Interviewer: Which surface does this minibinder cover on its target, a YbaB/EbfC DNA-binding family protein from Nocardia?

The target sequence: MDPNDPDGAADQLTAWADDLEHKAEQYRELHDRMSSLSVTETSRGGIAVTVDAQGIPTDIRFAESVRGTEPAALSAELMRTLQRAQVRMREQIAATVHETVGDDEAGANIIGRYAERFPDPEETEPDFGPDADGSPPRQPGGQ

The starting binder: MGEDEDLDELEIFLREIIEELEERQKFAQRMEEILEEKGDDDGGSTEEAFRKPKKKLRKVKKKFKKILSDV

The two are predicted to dock like this:
Amino acid sequence: MDPNDPDGAADQLTAWADDLEHKAEQYRELHDRMSSLSVTETSRGGIAVTVDAQGIPTDIRFAESVRGTEPAALSAELMRTLQRAQVRMREQIAATVHETVGDDEAGANIIGRYAERFPDPEETEPDFGPDADGSPPRQPGGQ
Amino acid sequence: MGEDEDLDELEIFLREIIEELEERQKFAQRMEEILEEKGDDDGGSTEEAFRKPKKKLRKVKKKFKKILSDV
């Protein structure tokens, strides 16, 4: 803004302030929508986990199908279900950011922080041994 | 609570906008004071040019401060 052109500077300042007023409405909507988000994830074994927008579990439920599951296996399934719920929340946050503020730099920073905090689960290794394709393993140089 | 770094990013952005609004308020105030001294004999119109943006900046800053208080 040029103090040697006062009317031009005043007009630029007004236009800038009007643009910021529009952004304020977008960020208010973003905050309001983020604050109301909730995600529930279920597992095949009968665990349901609900998380809030910060990824904090707000409800954990066990169906009858969990009876007989070893405690260590149940704990692992719960942690995987929680992680999936948090990844889904990350996805909902990203969608909400795009729908409210679009490709804004602050929106991208929010998405990036959620991606850093709730990364995709580590890659799954094959869960079966070397004969998974039905062929017997070749014998090493046997004689 | 876990890390609230995600909410901190919105908070950081809102604080940066409020700081920029405050800088623009200072600019508008300085211009109004300069033009008031300069325009004593003819000075309705140019001095009044900053009256509207000054009021708008205050209103917009209040809006951002309200969002920040809710974060």
């Amino acid at each position: 803004m040029d103090p040697n052109d006062p009317d031009g500077a005043a007009d630029q300042l007004t236009a800038w302030a009007d643009d910021l007023e529009h952004k304020a409405e977008q960020y208010r909507e973003l905050h309001d929508r983020m604050s109301s988000l909730s995600v529930t994830e279920t597992s095949r074994g009968g665990i349901a986990v609900t998380v809030d927008a910060q990824g904090i579990p707000t409800d954990i439920r066990f169906a009858e199908s969990v009876r007989g599951t070893e405690p260590a296996a149940l704990s692992a399934e719960l942690m995987r279900t929680l992680q999936r719920a948090q990844v889904r929340m990350r996805e909902q946050i990203a969608a909400t950011v795009h729908e409210t503020v679009g490709d804004d730099e602050a929106g991208a920073n929010i998405i990036g922080r959620y991606a850093e905090r709730f990364p995709d689960p580590e890659e799954t290794e094959p869960d079966f041994g070397p004969d998974a394709d039905g062929s017997p393993p070749r014998q090493p140089g046997g004689q | 609570m876990g890390e609230d770094e995600d909410l901190d990013e919105l908070e950081i952005f809102l604080r940066e906008i409020i700081e920029e609004l405050e800088e623009r308020q200072k600019f508008a105030q300085r211009m109004e004071e300069i033009l008031e001294e300069k325009g004593d004999d003819d000075g309705g119109s140019t001095e009044e040019a900053f009256r509207k943006p000054k009021k708008k900046l205050r209103k917009v800053k209040k809006k951002f401060k309200k969002i920040l208080s809710d974060v």

Designer: Its two helices cover the target's N-terminal helical stretch, from about Pro6 to His31, and a helical patch from Ala106 to Tyr114. Every structure and outcome here is a prediction, with no binding measurements behind it.

Interviewer: What do p.Val60Tyr and p.Lys63Thr do in the binder's second helix?

Designer: The design scores far below the start. Tyr60 hydrogen-bonds to target Glu21 but gives up valine's contact with target Leu20, while Thr63 loses lysine's salt bridge to Glu21. Either loss could matter, and both edits are dropped.

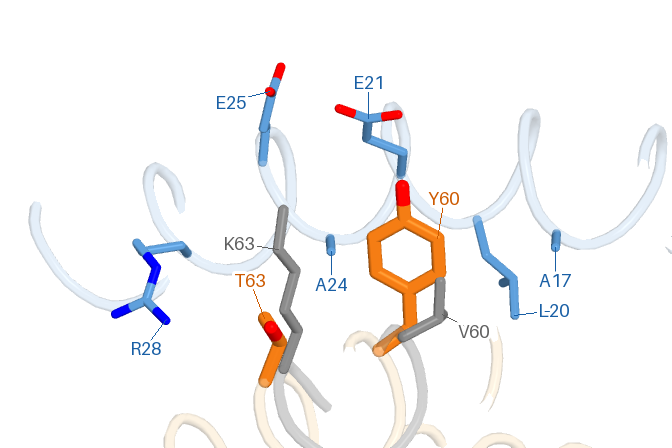
Edits p.Val60Tyr and p.Lys63Thr near target Leu20 and Glu21, with old side chains gray, new ones orange and target residues blue. Throughout, dashed lines are the polar contacts of just the one model drawn; the discussion ignores those that don't recur across predictions.

Interviewer: And p.Asp6Glu, in the binder's opening loop?

Designer: Computed binding holds level. Aspartate lies against target Arg113 and Tyr114, whereas glutamate finds no lasting partner, so those contacts seem dispensable. The start remains the running best.

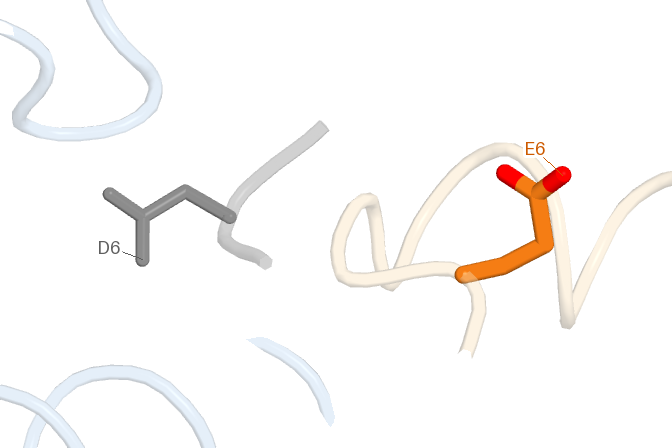
Edit p.Asp6Glu, with the old binder laid onto the new pose and no target residue close enough to draw.

Interviewer: How about p.Phe13Ser in the first helix with p.Thr46Ser in the second?

Designer: The design scores about the same and isn't kept. Ser13 loses the ring's contact with target Tyr27, but binder Leu14 and Ile17 now reach that tyrosine, perhaps compensating. Ser46 only grazes target Pro6, which threonine rests against.

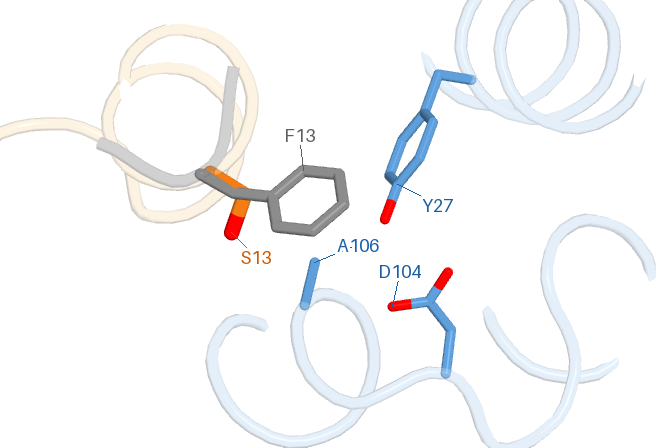
Edit p.Phe13Ser near target Tyr27 and Ala106.

Interviewer: What about p.Glu3Lys in the loop with p.Pro53Leu in the second helix?

Designer: Computed binding hardly moves, so neither is adopted. Binder position 3 only skims the target with either charge. Leu53 keeps proline's contacts with target Ala10 and Leu13 and adds Thr14, to no evident benefit.

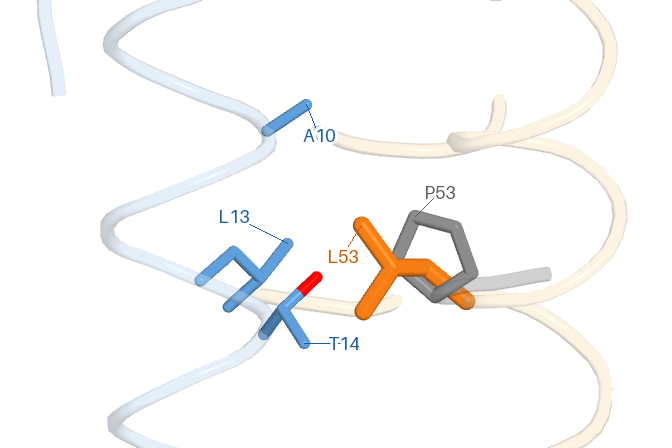
Edit p.Pro53Leu beside target Ala10, Leu13 and Thr14.

Interviewer: And p.Ile67Gln, late in the second helix?

Designer: It is predicted to destabilize the complex. Glutamine still meets target Ala24 and Arg28 and adds a hydrogen bond to Ala24's backbone, but binder Asp70 loses its backbone hydrogen bond with target His31. A nonpolar side chain probably fits better here.

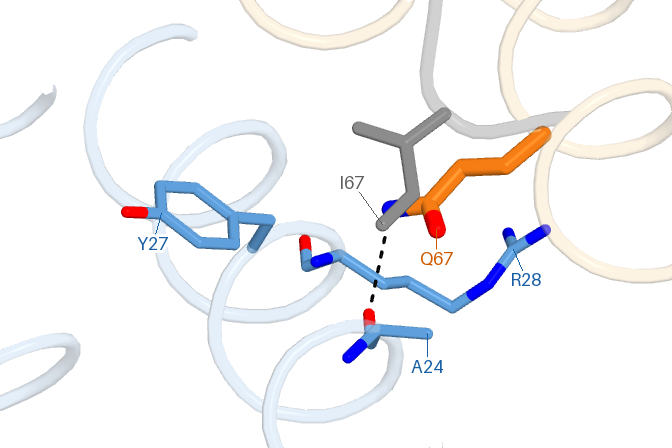
Edit p.Ile67Gln beside target Ala24 and Arg28.

Interviewer: What happens with p.Ala49Val and p.Phe50Asn, neighbors in that helix?

Designer: Computed binding goes down. Val49 settles against target Asp7, but Asn50 abandons the patch of target Pro6, Ala9 and Ala10 that phenylalanine covers. Uncovering that nonpolar surface is a plausible cause, though the edits aren't separated.

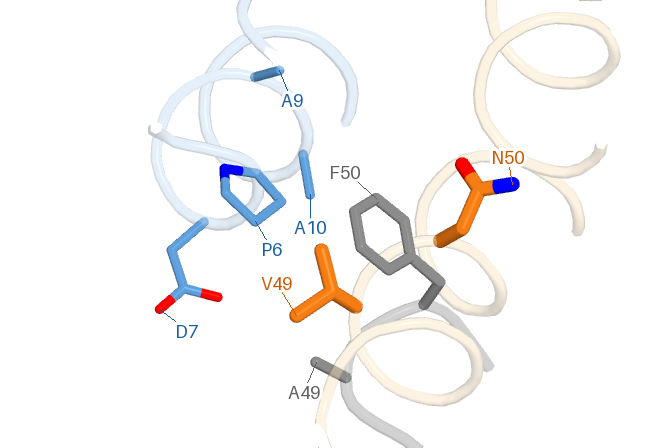
Edits p.Phe50Asn and p.Ala49Val near target Pro6, Asp7, Ala9 and Ala10.

Interviewer: And p.Pro53Phe?

Designer: It scores below the running best. The ring trades target Ala10 for Trp16, and binder Leu57 loses touch with target Leu13. Since leucine seems tolerated here, the bulkier ring may be crowding its neighbor.

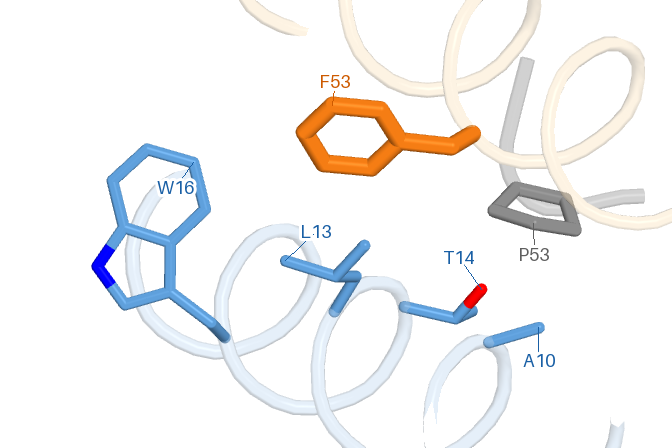
Edit p.Pro53Phe among target Ala10, Leu13 and Trp16.

Interviewer: What does p.Leu10Val do in the first helix?

Designer: Computed binding goes down. Leucine rests on target Tyr27, while valine meets target Met34 instead. The shorter side chain probably can't cover the aromatic ring as well. The running best is still the start.

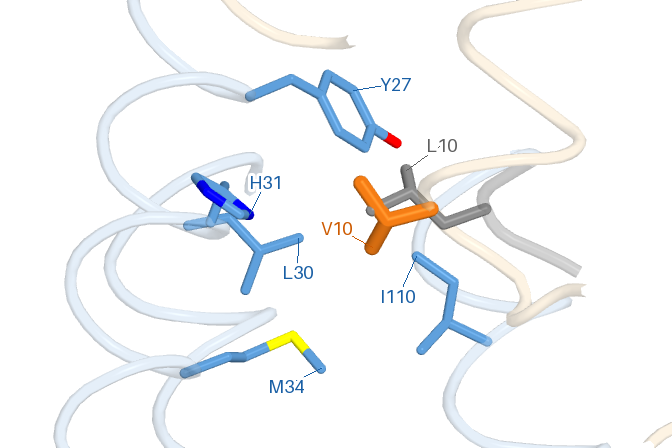
Edit p.Leu10Val near target Tyr27 and Met34.

Interviewer: And p.Arg24Lys, further along that helix?

Designer: It is predicted to stabilize the complex, and this design becomes the running best. Lysine touches the same target residues as arginine: Met1, Leu13 and Trp16. Its slimmer tip may suit these nonpolar neighbors, but the contacts don't explain the gain.

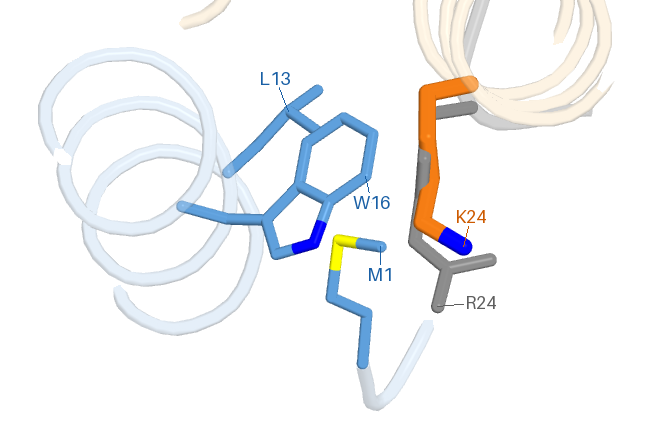
Edit p.Arg24Lys beside target Met1, Leu13 and Trp16.

Interviewer: With Lys24 in place, what about p.Phe50Val and p.Lys66Asp in the second helix?

Designer: The design scores level with the running best and is set aside. Val50 merely brushes target Ala10, but binder Met31 picks up target Ala9, possibly covering for the missing ring. Asp66 keeps lysine's backbone hydrogen bond with target Arg28, despite the reversed charge.

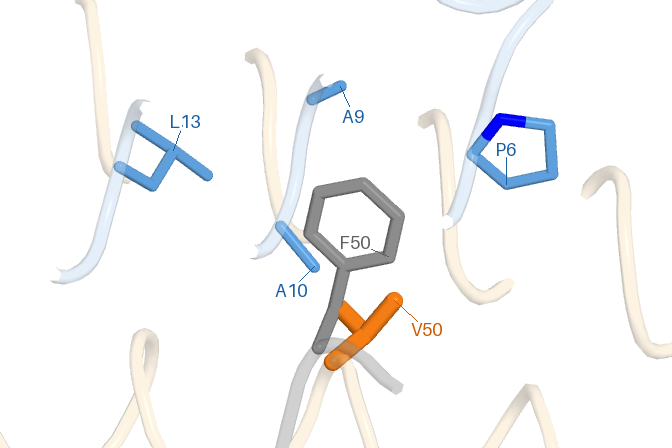
Edit p.Phe50Val near target Pro6, Ala9 and Ala10.

Interviewer: How does p.Asp6Glu fare with p.Glu9Met, early in the first helix?

Designer: The pair is predicted to destabilize the complex. Binder position 6 has little contact either way. Met9 keeps target Arg113 but swaps Asn109 and Ile110 for Tyr114 and Arg117. Because p.Asp6Glu alone is neutral in the starting binder, suspicion falls on methionine, which removes a negative charge beside arginine.

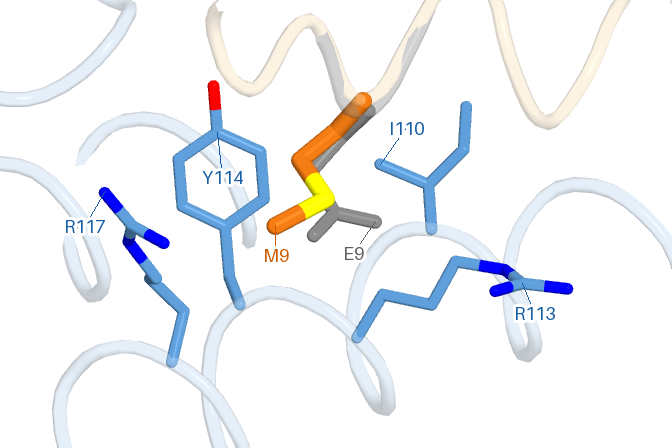
Edit p.Glu9Met near target Ile110, Arg113, Tyr114 and Arg117, with the old binder laid onto the new pose.

Interviewer: And p.Asp6Thr with p.Glu9Pro?

Designer: This design scores below the running best. Thr6 only skims target Arg117, and Pro9 shifts contacts just as methionine does. Both acids are gone from beside a basic patch, and proline may also disturb the helix, so the cause is uncertain.

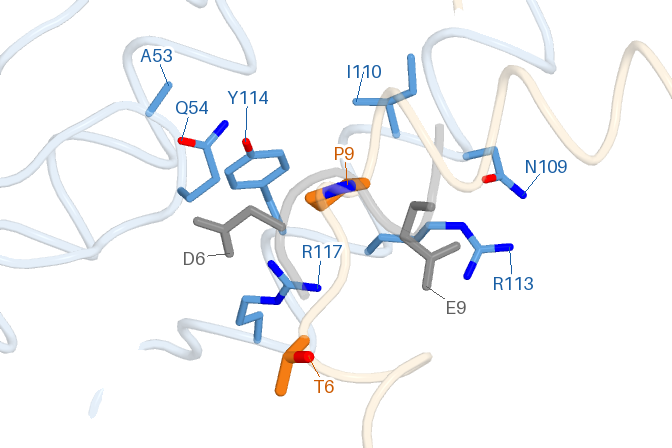
Edits p.Glu9Pro and p.Asp6Thr near target Asn109, Ile110, Arg113 and Arg117.

Interviewer: What about p.Lys56Tyr, midway along the second helix?

Designer: Computed binding goes down. Tyrosine still contacts target Ala17, Asp18 and Glu21, but neutral hydrogen bonds replace lysine's salt bridges to those acids. That suggests the positive charge itself matters.

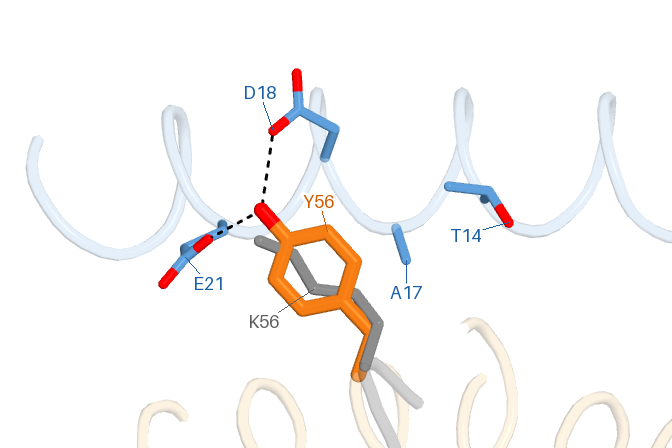
Edit p.Lys56Tyr beside target Ala17, Asp18 and Glu21.

Interviewer: And p.Phe50His with p.Lys59Val in the same helix?

Designer: Together they are predicted to destabilize the complex. The more polar His50 keeps target Pro6 and gains Asp7, but leaves Ala9 and Ala10. Val59 forfeits lysine's salt bridge with target Glu21. Either could be responsible, and the Lys24 design stays the running best.

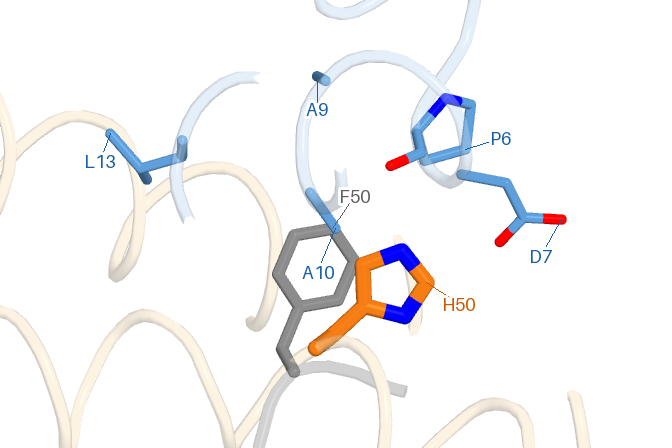
Edit p.Phe50His near target Pro6, Asp7, Ala9 and Ala10.

Interviewer: What do p.Ile17Met, in the first helix, and p.Thr46Ser do?

Designer: Computed binding goes up, and both edits carry forward. Met17 rests against target Leu20 as isoleucine does, position 46 has no stable contact either way, and binder Asp70 now also leans on target His31. Flexible methionine might fit Leu20 better, but neither edit is isolated and the contacts explain little.

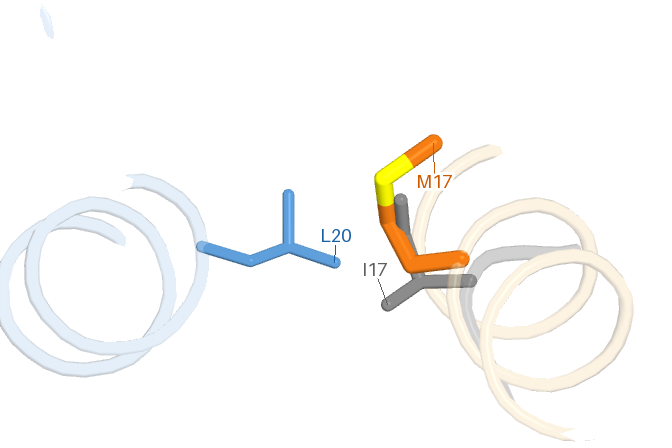
Edit p.Ile17Met beside target Leu20.

Interviewer: And p.Glu5Pro with p.Asp6Glu in the loop?

Designer: The design scores on a par with the running best, which stands. Pro5 grazes the target where glutamate has no steady partner. Glu6 keeps the salt bridge that aspartate now makes with target Arg117 and adds contacts with Arg113 and Tyr114, so either acid seems to serve.

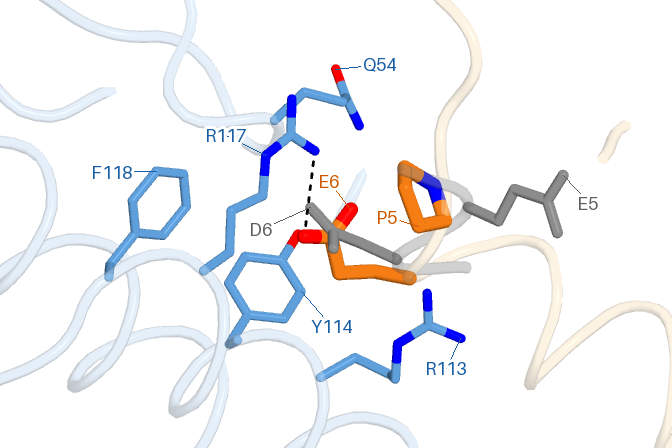
Edits p.Asp6Glu and p.Glu5Pro near target Arg113, Tyr114 and Arg117.

Interviewer: Which design is best overall?

Designer: The one carrying p.Ile17Met, p.Arg24Lys and p.Thr46Ser. It scores above the start, with a confidently predicted interface.

Its sequence: MGEDEDLDELEIFLREMIEELEEKQKFAQRMEEILEEKGDDDGGSSEEAFRKPKKKLRKVKKKFKKILSDV

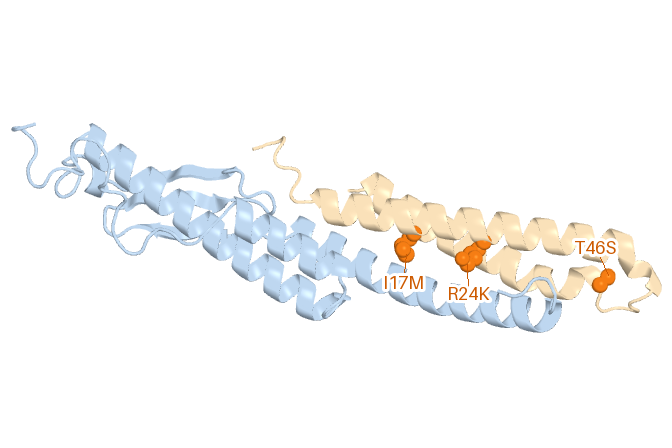
The final complex, with the target pale blue, the binder pale orange and side chains that differ from the start as orange spheres.

Interviewer: What does this target want from a binder?

Designer: The predictions favor nonpolar side chains of the right size along its N-terminal helix: binder Leu10 on target Tyr27, Met17 and Val60 on Leu20, and Ile67 on Ala24. Binder position 50 seems to prefer phenylalanine or valine near target Ala10, position 53 takes proline or leucine, and lysine is favored over arginine at 24, beside target Trp16.

They also favor complementary charge: binder Lys56, and probably Lys59 and Lys63, facing the acidic patch around target Glu21, and probably Glu9 beside target Arg113. They argue against trading those salt bridges for neutral contacts, shortening binder Leu10, placing a bulky ring at 53, or putting polar side chains at 67 and probably 50.